The target is a flavodoxin domain-containing protein from Coprothermobacter.

Target sequence: MQVQVIYVSRHGASKRYAEAIAEALDGEAQSVEQVESFWGDAIVFVAGVYNHKLNPDMLEFIQTHRSDLYGRMWAGVAISLIEDERTWNGGKIGGPIYVRQYLGLFDRPPLALANFPGAVDLDQLTEEEKSNIQELFQIMGEDPHSVDNVDTEKVWTLSNRIKEIARQC

Starting binder: MVEFDDLNDEEKEIAEDILEIFMEKYDPEDIKDKEELWEYIWMYVEAFSLDTDLSPESFEKIYEFLKEYTEEYYFNQ

Co-folded model of the target and the binder:
């Protein structure tokens, strides 16, 4: 089974995870701008979460290429600051919820869904991004601050799950 | 037969989440036969249980409940 990892990364965290997943699966990581063809038997999508939504560039990329992705095995990865499911304003939020946004884009069930902790560097944010980040820290009960919670060791559970499915084929 | 009330709170939450998403996404005509349904349900339980501490027993209970519930909904009246 050949694994293709496709990512969208604004500030580097999604890229770091995508490269770690590709290394673990002996695959290749490509940004959406680098993808020239869909050669993977399985495709892993990696995107950050902004304003409670998966990066719209990833969602648009998948939608645009829906016919080429038809019938392929896939897994979805979301990178977010809110790592756990919680209730906010009468709705559910957090990484486990955000990663489910991939489900509407594919006909097949996922091989896996995973969410991983992200990073924020306040000095790199646009004014719009800074406003969104301030809300996220308010939800978490914290003052806004730069943090790097990226932990590429977390990719092993996902990678092992995908390897196990491949072995059964 | 695994009934919903046989599930603990964590198992119930996972089962409810999967069921809600699955039934909104797939109409009866989207599922070819019982074998495809069973495979899809298995895959959803696998996907939603990643990074959880579910025992193999809990996994099997969630799967058996969902399998029977959806089989009745999709293939029986």
């Amino acid at each position: 089974m050949q694994v293709q990892v496709i990512y969208v990364s604004r500030h580097g965290a999604s890229k770091r995870y995508a490269e770690a997943i590709a290394e673990a699966l002996d695959g290749e990581a490509q940004s959406v701008e680098q993808v020239e063809s869909f050669w993977g038997d399985a495709i892993v999508f990696v995107a950050g979460v902004y304003n409670h939504k998966l990066n719209p560039d990833m969602l648009e990329f998948i939608q645009t290429h829906r016919s080429d992705l038809y019938g392929r095995m896939w897994a979805g990865v979301a990178i977010s600051l809110i790592e756990d499911e919680r209730t906010w304003n009468g709705g559910k939020i957090g990484g486990p919820i955000y990663v489910r946004q991939y489900l509407g884009l594919f006909d097949r069930p996922p091989l896996a869904l995973a969410n991983f902790p992200g990073a924020v560097d306040l000095d790199q944010l646009t004014e719009e991004e800074k406003s969104n980040i301030q809300e996220l820290f308010q939800i978490m009960g914290e003052d806004p601050h730069s943090v790097d919670n990226v932990d590429t060791e977390k990719v092993w559970t996902l990678s092992n799950r995908i390897k196990e499915i491949a072995r059964q084929c | 037969m695994v009934e919903f009330d046989d599930l603990n709170d964590e198992e119930k939450e996972i089962a409810e989440d999967i069921l809600e998403i699955f039934m909104e996404k797939y109409d009866p005509e989207d599922i070819k036969d019982k074998e495809e349904l069973w495979e899809y349900i298995w895959m959803y339980v696998e996907a939603f249980s990643l990074d959880t501490d579910l025992s193999p027993e809990s996994f099997e209970k969630i799967y058996e409940f969902l399998k029977e519930y959806t089989e009745e909904y999709y293939f029986n009246q």

All structures and changes in binding described here are computed predictions, unconfirmed by measurement.

Each trial mutates the parent, the best design so far, which at first is the starting binder. S49, in the binder's second helix, grazes the target's R161. Would S49D bind more weakly than the parent, or more strongly? More weakly, the prediction says, so it is set aside. D49 forms a salt bridge with R161, but the binder's E46 already pairs with that arginine, and a second acid may bring more crowding of charge than attraction.

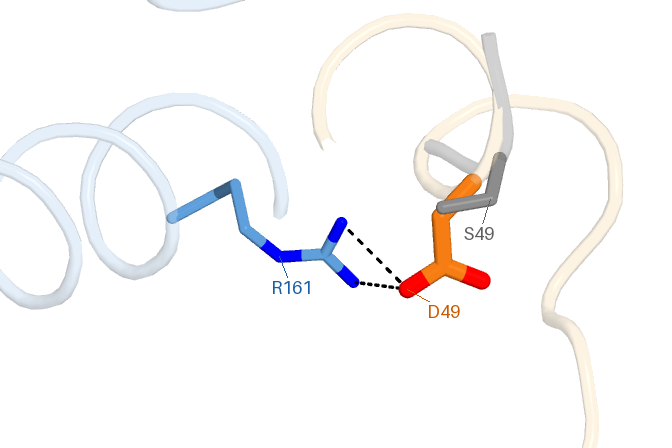
S49D beside the target's R161, with the old side chain gray, the new one orange and target residues blue. The close-ups each come from a single predicted structure, whose polar contacts are dashed; the text follows the consensus of the predictions, so the two can differ.

Y40, also in the second helix, rests against the target's P109. Where does Y40M stand relative to the parent? Far behind in predicted binding. Methionine only brushes P109, and the binder's K25 and A47 lose contacts with target L103 and A112. A flat ring probably covers the proline better than a flexible chain does.

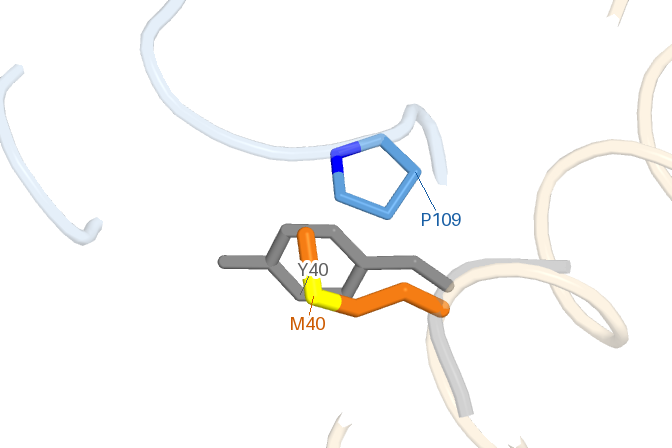
Y40M with the target's P109.

E13, in the binder's first helix, lies near the target's E85, another negative charge. Does E13K make a better or a worse binder? A far better one, by prediction, and it becomes the parent. K13 forms a salt bridge with E85. Replacing repulsion with attraction likely explains the gain, even though the lysine also lies near the target's positive K92.

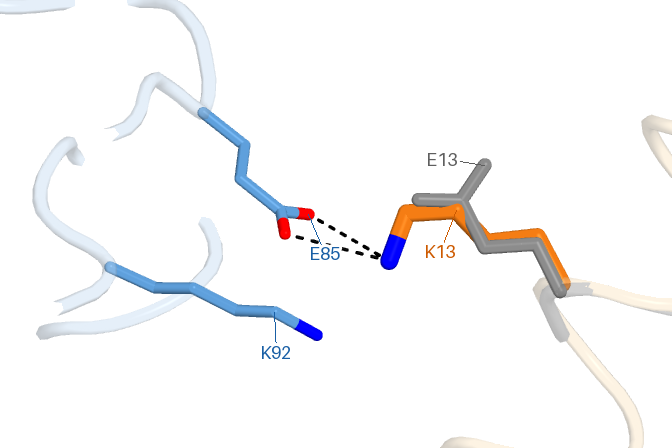
E13K with the target's E85 and K92.

K25, in the first helix, hydrogen-bonds to the target backbone at L103 and F106, while F48, in the second, packs against target R100, L103 and L113. Is K25Y/F48Y a tighter or a looser binder? Much looser, as modelled, and both mutations are discarded. The variant has no reliable bound structure. Tyrosine cannot reproduce the lysine's charged tip, and a hydroxyl at 48 may be hard to bury, but either mutation could be responsible.

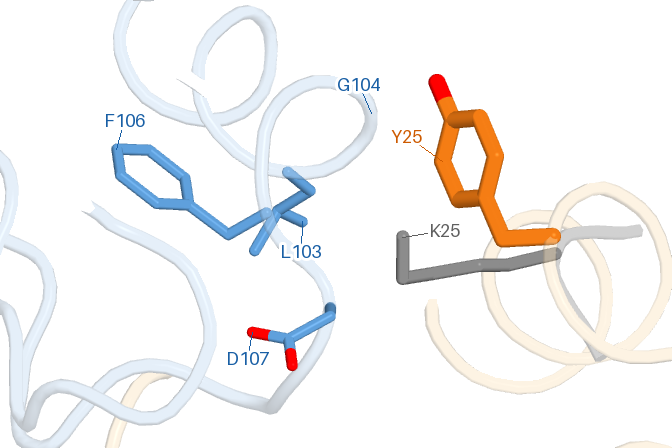
K25Y with the target's L103, G104, F106 and D107.

The parent still has K25 bonded to the target backbone, and its M43, in the second helix, sits against target P109. Does K25V/M43L leave affinity unchanged? No, predicted affinity rises, and both mutations join E13K in the new parent. V25 gives up the hydrogen bonds to pack on L103, while L43 keeps the P109 contact. The binder's Y40 and E46 gain packing on target R108 and I165, though Y26 loses its hydrogen bond to the target's D107 backbone and F48 leaves L113. Closer nonpolar packing may outweigh those losses, but this trial cannot divide the credit.

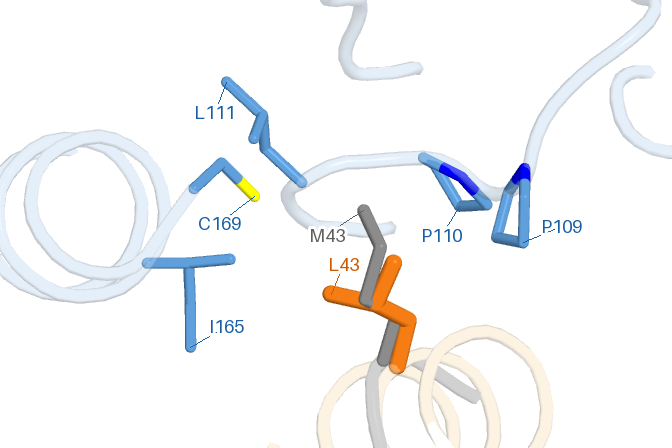
M43L with the target's P109, P110, L111, I165 and C169.

The binder's Y40 now lies against both R108 and P109 of the target. What would you expect from Y40W? Expect much weaker binding, so tyrosine stays. Tryptophan keeps P109 but loses R108, and the binder's E46 comes away from target I165. Since both methionine and a larger ring fare badly, the site seems to favor tyrosine's particular shape.

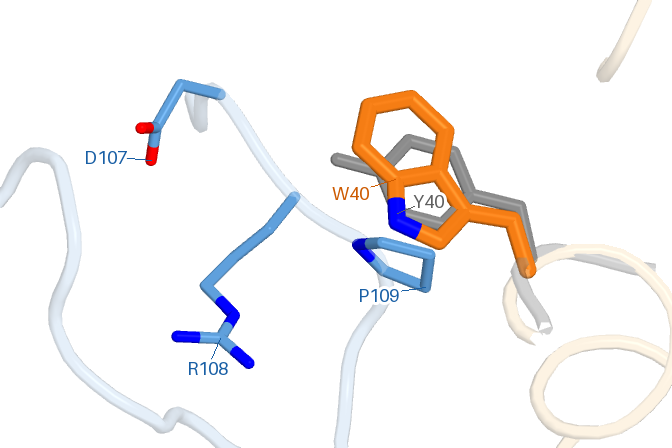
Y40W with the target's D107, R108 and P109.

I21, in the first helix, packs against target R100 and L103, and the binder's loop residue D51 has only a glancing contact with target N115. Would I21V/D51N bind more weakly or more strongly? Probably neither: the predictions are roughly equal, and the parent is kept. V21 retains L103 and loses R100, which the binder's D17 now packs against, perhaps compensating. N51 remains as peripheral as the aspartate.

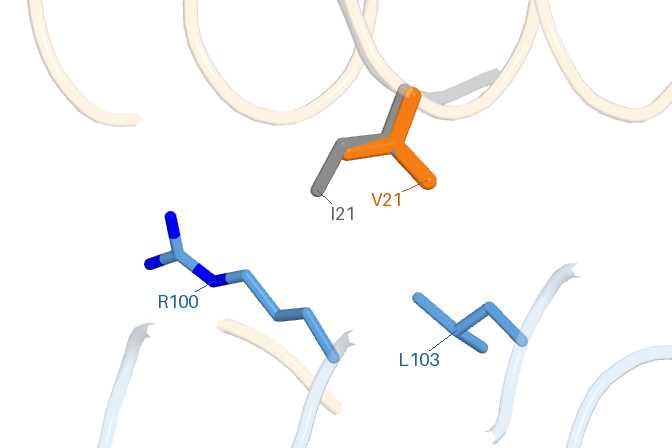
I21V with the target's R100 and L103.

The binder's V25 sits against the target's L103. Where does the reversion V25K stand? Behind the parent in computed binding. Lysine restores the hydrogen bonds to the L103 and F106 backbone and packs on D107, and the binder's Y26 regains its bond to D107, but Y40 loses target R108. With L43 held constant, this trial shows that valine itself helps. Its nonpolar contact may be worth more than hydrogen bonds that must compete with water.

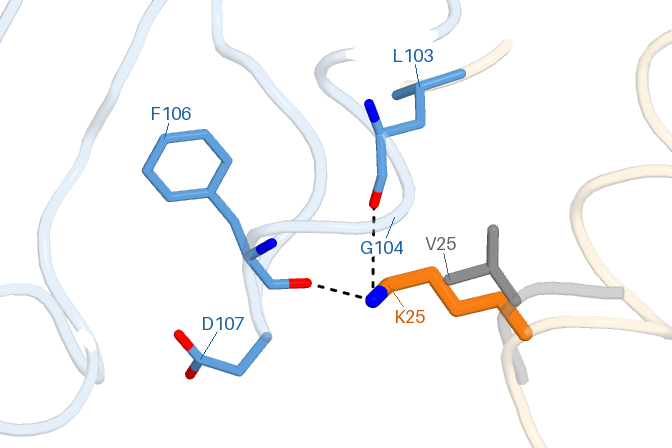
V25K with the target's L103, G104, F106 and D107.

D17, in the first helix, forms salt bridges with target K92 and R100 and lies near target E85. Does D17E make a better or a worse binder? A worse one, by prediction, so aspartate stays. E17 has the same partners, so the contacts do not explain the decline. The longer side chain may simply cost more to hold in place.

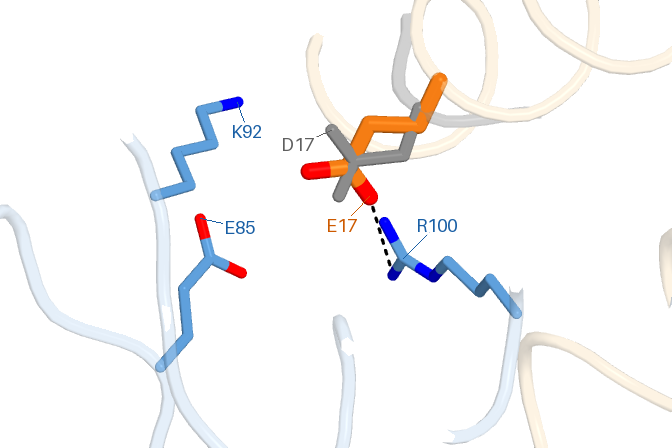
D17E with the target's E85, K92 and R100.

Y26, in a binder loop, lightly touches target D107, R108 and P109. Is Y26I tighter or looser than the parent? It is predicted to be far looser and is dropped. I26 skims only D107 and R108. Farther away, the binder's K13 and D17 lose their salt bridges to target E85 and K92. This suggests that the tyrosine helps position the binder, despite its slight direct contact.

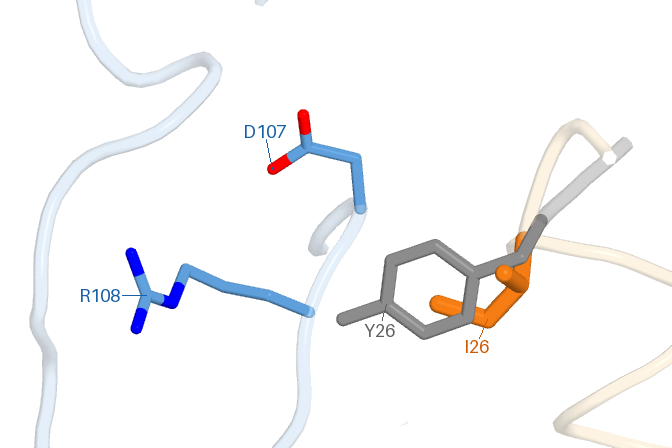
Y26I with the target's D107 and R108, the old binder laid onto the new pose.

The parent's V25 packs against target L103. Does V25A leave affinity unchanged? No, computed affinity drops sharply, and valine is retained. Alanine loses L103 and just grazes G104. A lone methyl group is probably too short to reach the leucine.

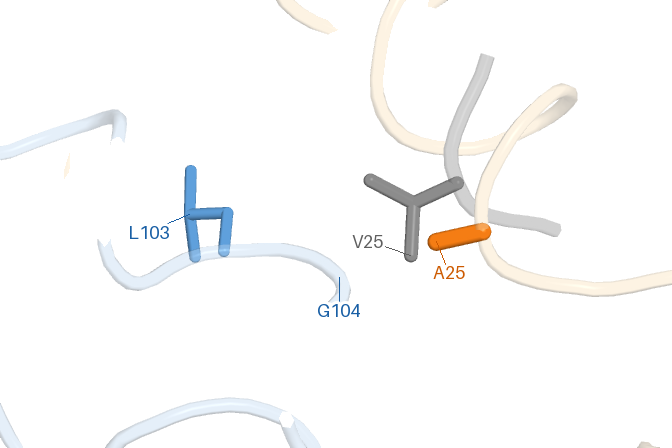
V25A with the target's L103 and G104.

The binder's F48 lies against target R100 and L103. What would you expect from F48E? Expect much weaker binding, leaving the parent in place. No dependable bound structure emerges. Although glutamate could in principle pair with R100, the ring probably matters because it covers the leucine and the nonpolar stem of the arginine.

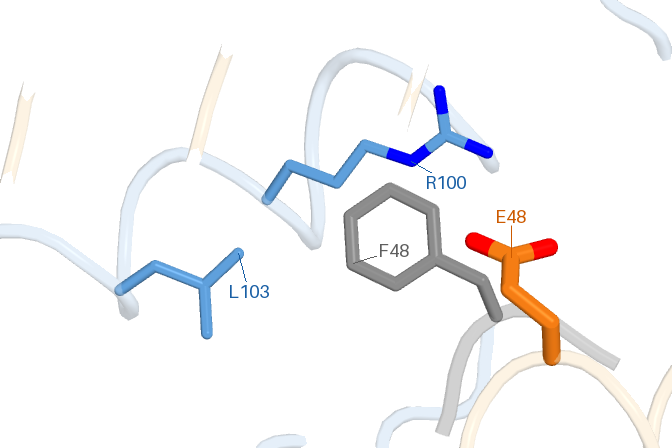
F48E with the target's R100 and L103, the variant laid onto the earlier design's pose.

Y44, in the second helix, spans the target's L103 and P109. Would Y44H bind more weakly or more strongly? Far more weakly, most likely, so it is not adopted. The predicted placement on the target is again uncertain. Histidine's smaller, more polar ring may be unable to bridge those nonpolar side chains.

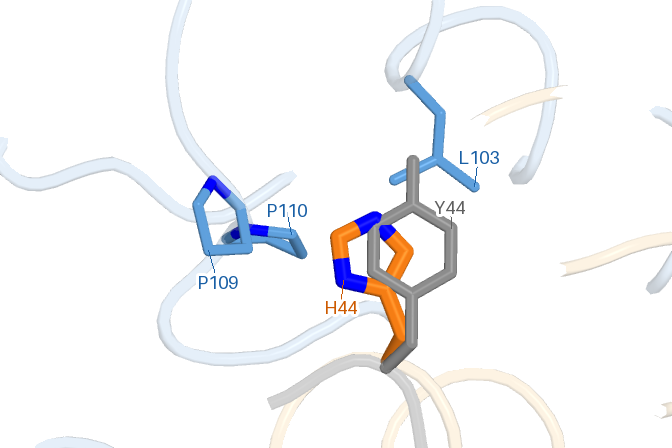
Y44H with the target's L103, P109 and P110.

The binder's I21 and V25 both press on target L103, and I21 also reaches R100. Where does I21V/V25T stand? Behind the parent in predicted binding, so neither mutation is kept. V21 holds only L103, T25 merely brushes L103 and G104, and the binder's Y40 loses target R108. Threonine is about valine's size but carries a hydroxyl, a poor match for leucine. I21V was tolerated alongside D51N, which casts suspicion on V25T without isolating it.

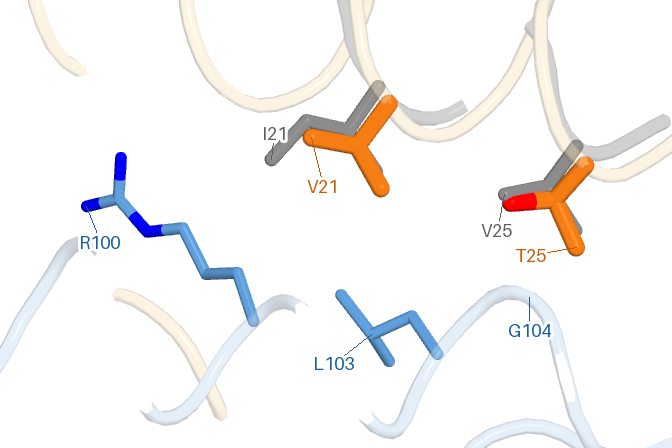
I21V/V25T with the target's R100, L103 and G104.

E39, in the second helix, makes faint contact with target R108 and C169, as the binder's D51 does with N115. Does E39K/D51F make a better or a worse binder? A far worse one, as computed, and both are discarded. K39 skims Q168 and C169, while F51 packs against target P96, V99, R100 and L113. Meanwhile the binder's D17 loses its salt bridge to K92, I21 leaves R100, and K13 comes near that positive arginine. The new ring may displace the first helix, although the charge reversal at 39 could also contribute.

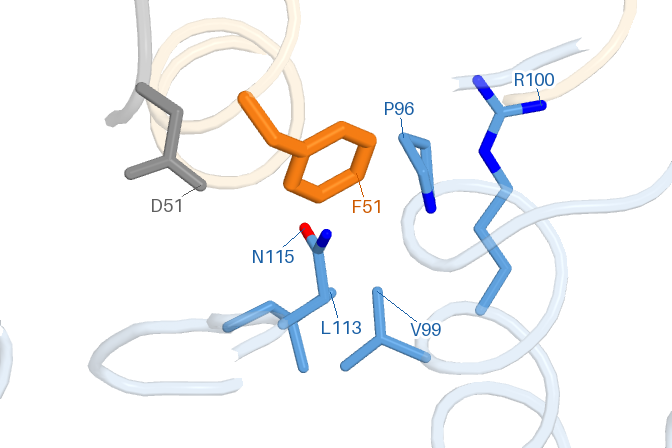
D51F with the target's P96, V99, R100, L113 and N115.

The binder's L43 rests on target P109. Its E46 packs against target I165 and holds R161 through a salt bridge and a backbone hydrogen bond. Is L43F/E46N tighter or looser? Neither: predicted affinity about matches the parent, which stays. F43 adds contacts with I165 and C169, while N46 keeps the backbone bond and I165 but gives up the salt bridge. The binder's Y40 also loses R108. Gains and losses may cancel, or both mutations may matter little.

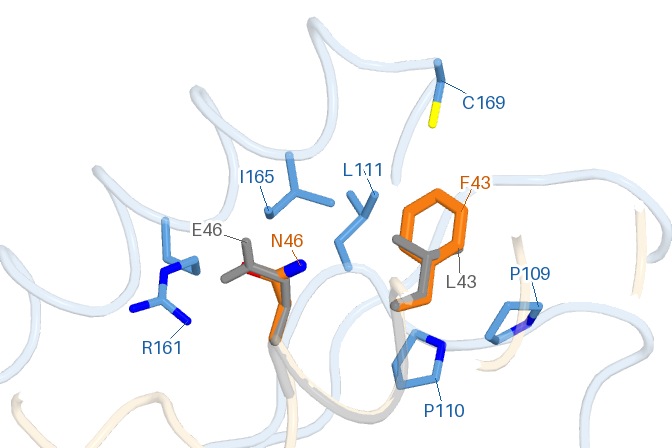
L43F/E46N with the target's P109, P110, L111, R161, I165 and C169.

E20, in the first helix, has no lasting contact with the target, and the binder's Y26 sits at the edge of target D107, R108 and P109. Does E20L/Y26H leave affinity unchanged? No, modelled affinity falls steeply, and the pair is dropped. L20 finds no steady partner either, and H26 loses the light touch on P109. The binder's I21 and E46 also come away from target R100 and I165. The result echoes Y26I, but an effect of E20L cannot be excluded.

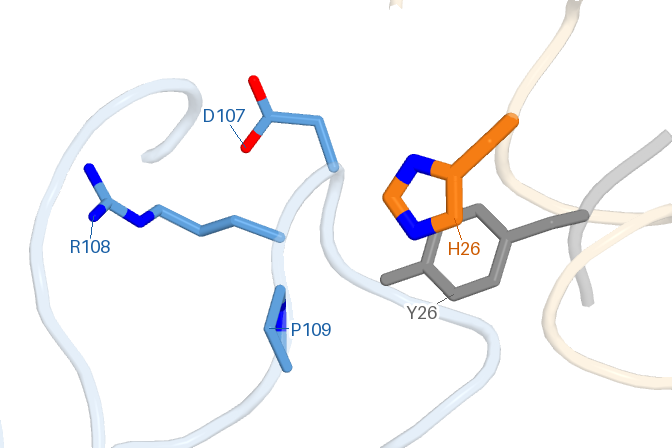
Y26H with the target's D107, R108 and P109.

The parent's E46 pairs with target R161 and lies against I165. What would you expect from E46Y? Expect weaker binding, so glutamate stays. Y46 keeps the backbone bond, packs on R161 and I165, and hydrogen-bonds to target E164, while the binder's S49 gains a bond to R161. The salt bridge is lost, however, as is Y40's contact with R108. The new contacts apparently do not repay those losses, though the L43F/E46N result suggests that the salt bridge is not indispensable.

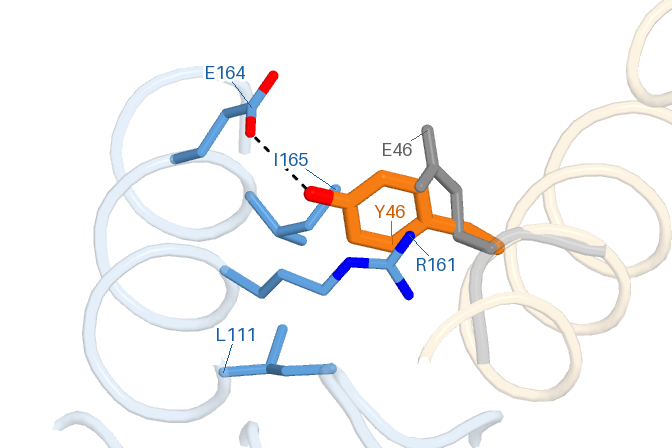
E46Y with the target's L111, R161, E164 and I165.

The best design overall is E13K/K25V/M43L, which has a confidently modelled interface and is predicted to bind far better than the starting binder.

Final binder: MVEFDDLNDEEKKIAEDILEIFMEVYDPEDIKDKEELWEYIWLYVEAFSLDTDLSPESFEKIYEFLKEYTEEYYFNQ

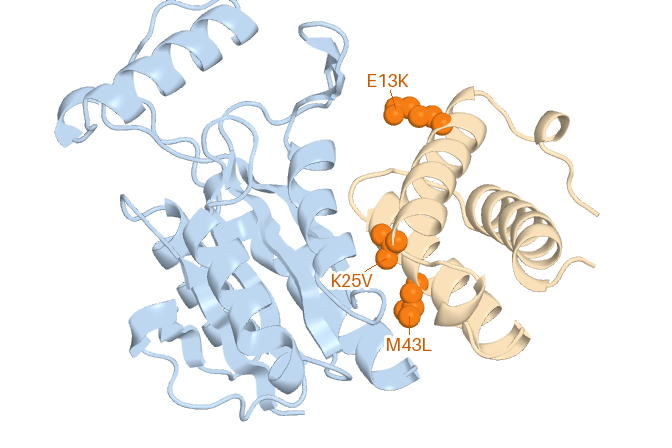
The whole final complex, with the target pale blue, the binder pale orange and the side chains that differ from the start as orange spheres.

The predictions favor a binder that covers the target's L103 and P109 with well-fitted, largely nonpolar side chains. Around L103, that means valine at binder position 25, phenylalanine at 48 and isoleucine at 21, where valine may also serve. Tyrosine at 44 bridges L103 and P109, tyrosine at 40 covers R108 and P109, and leucine at 43 adds to the packing on the proline. Tyrosine is also favored at 26, although it hardly touches the target.

Around this center, the predictions favor matched charges: lysine at binder position 13 for the target's E85, aspartate at 17 for K92 and R100, and glutamate at 46 for R161, though asparagine there holds level when paired with phenylalanine at 43.

They disfavor an acid at 13 or 49, a longer acid at 17, small or polar side chains at 25, histidine at 44, glutamate at 48, and methionine or tryptophan at 40. Extra contacts alone are a poor guide, since variants that add them at 46, 49 and 51 are all predicted to bind less well than their parents.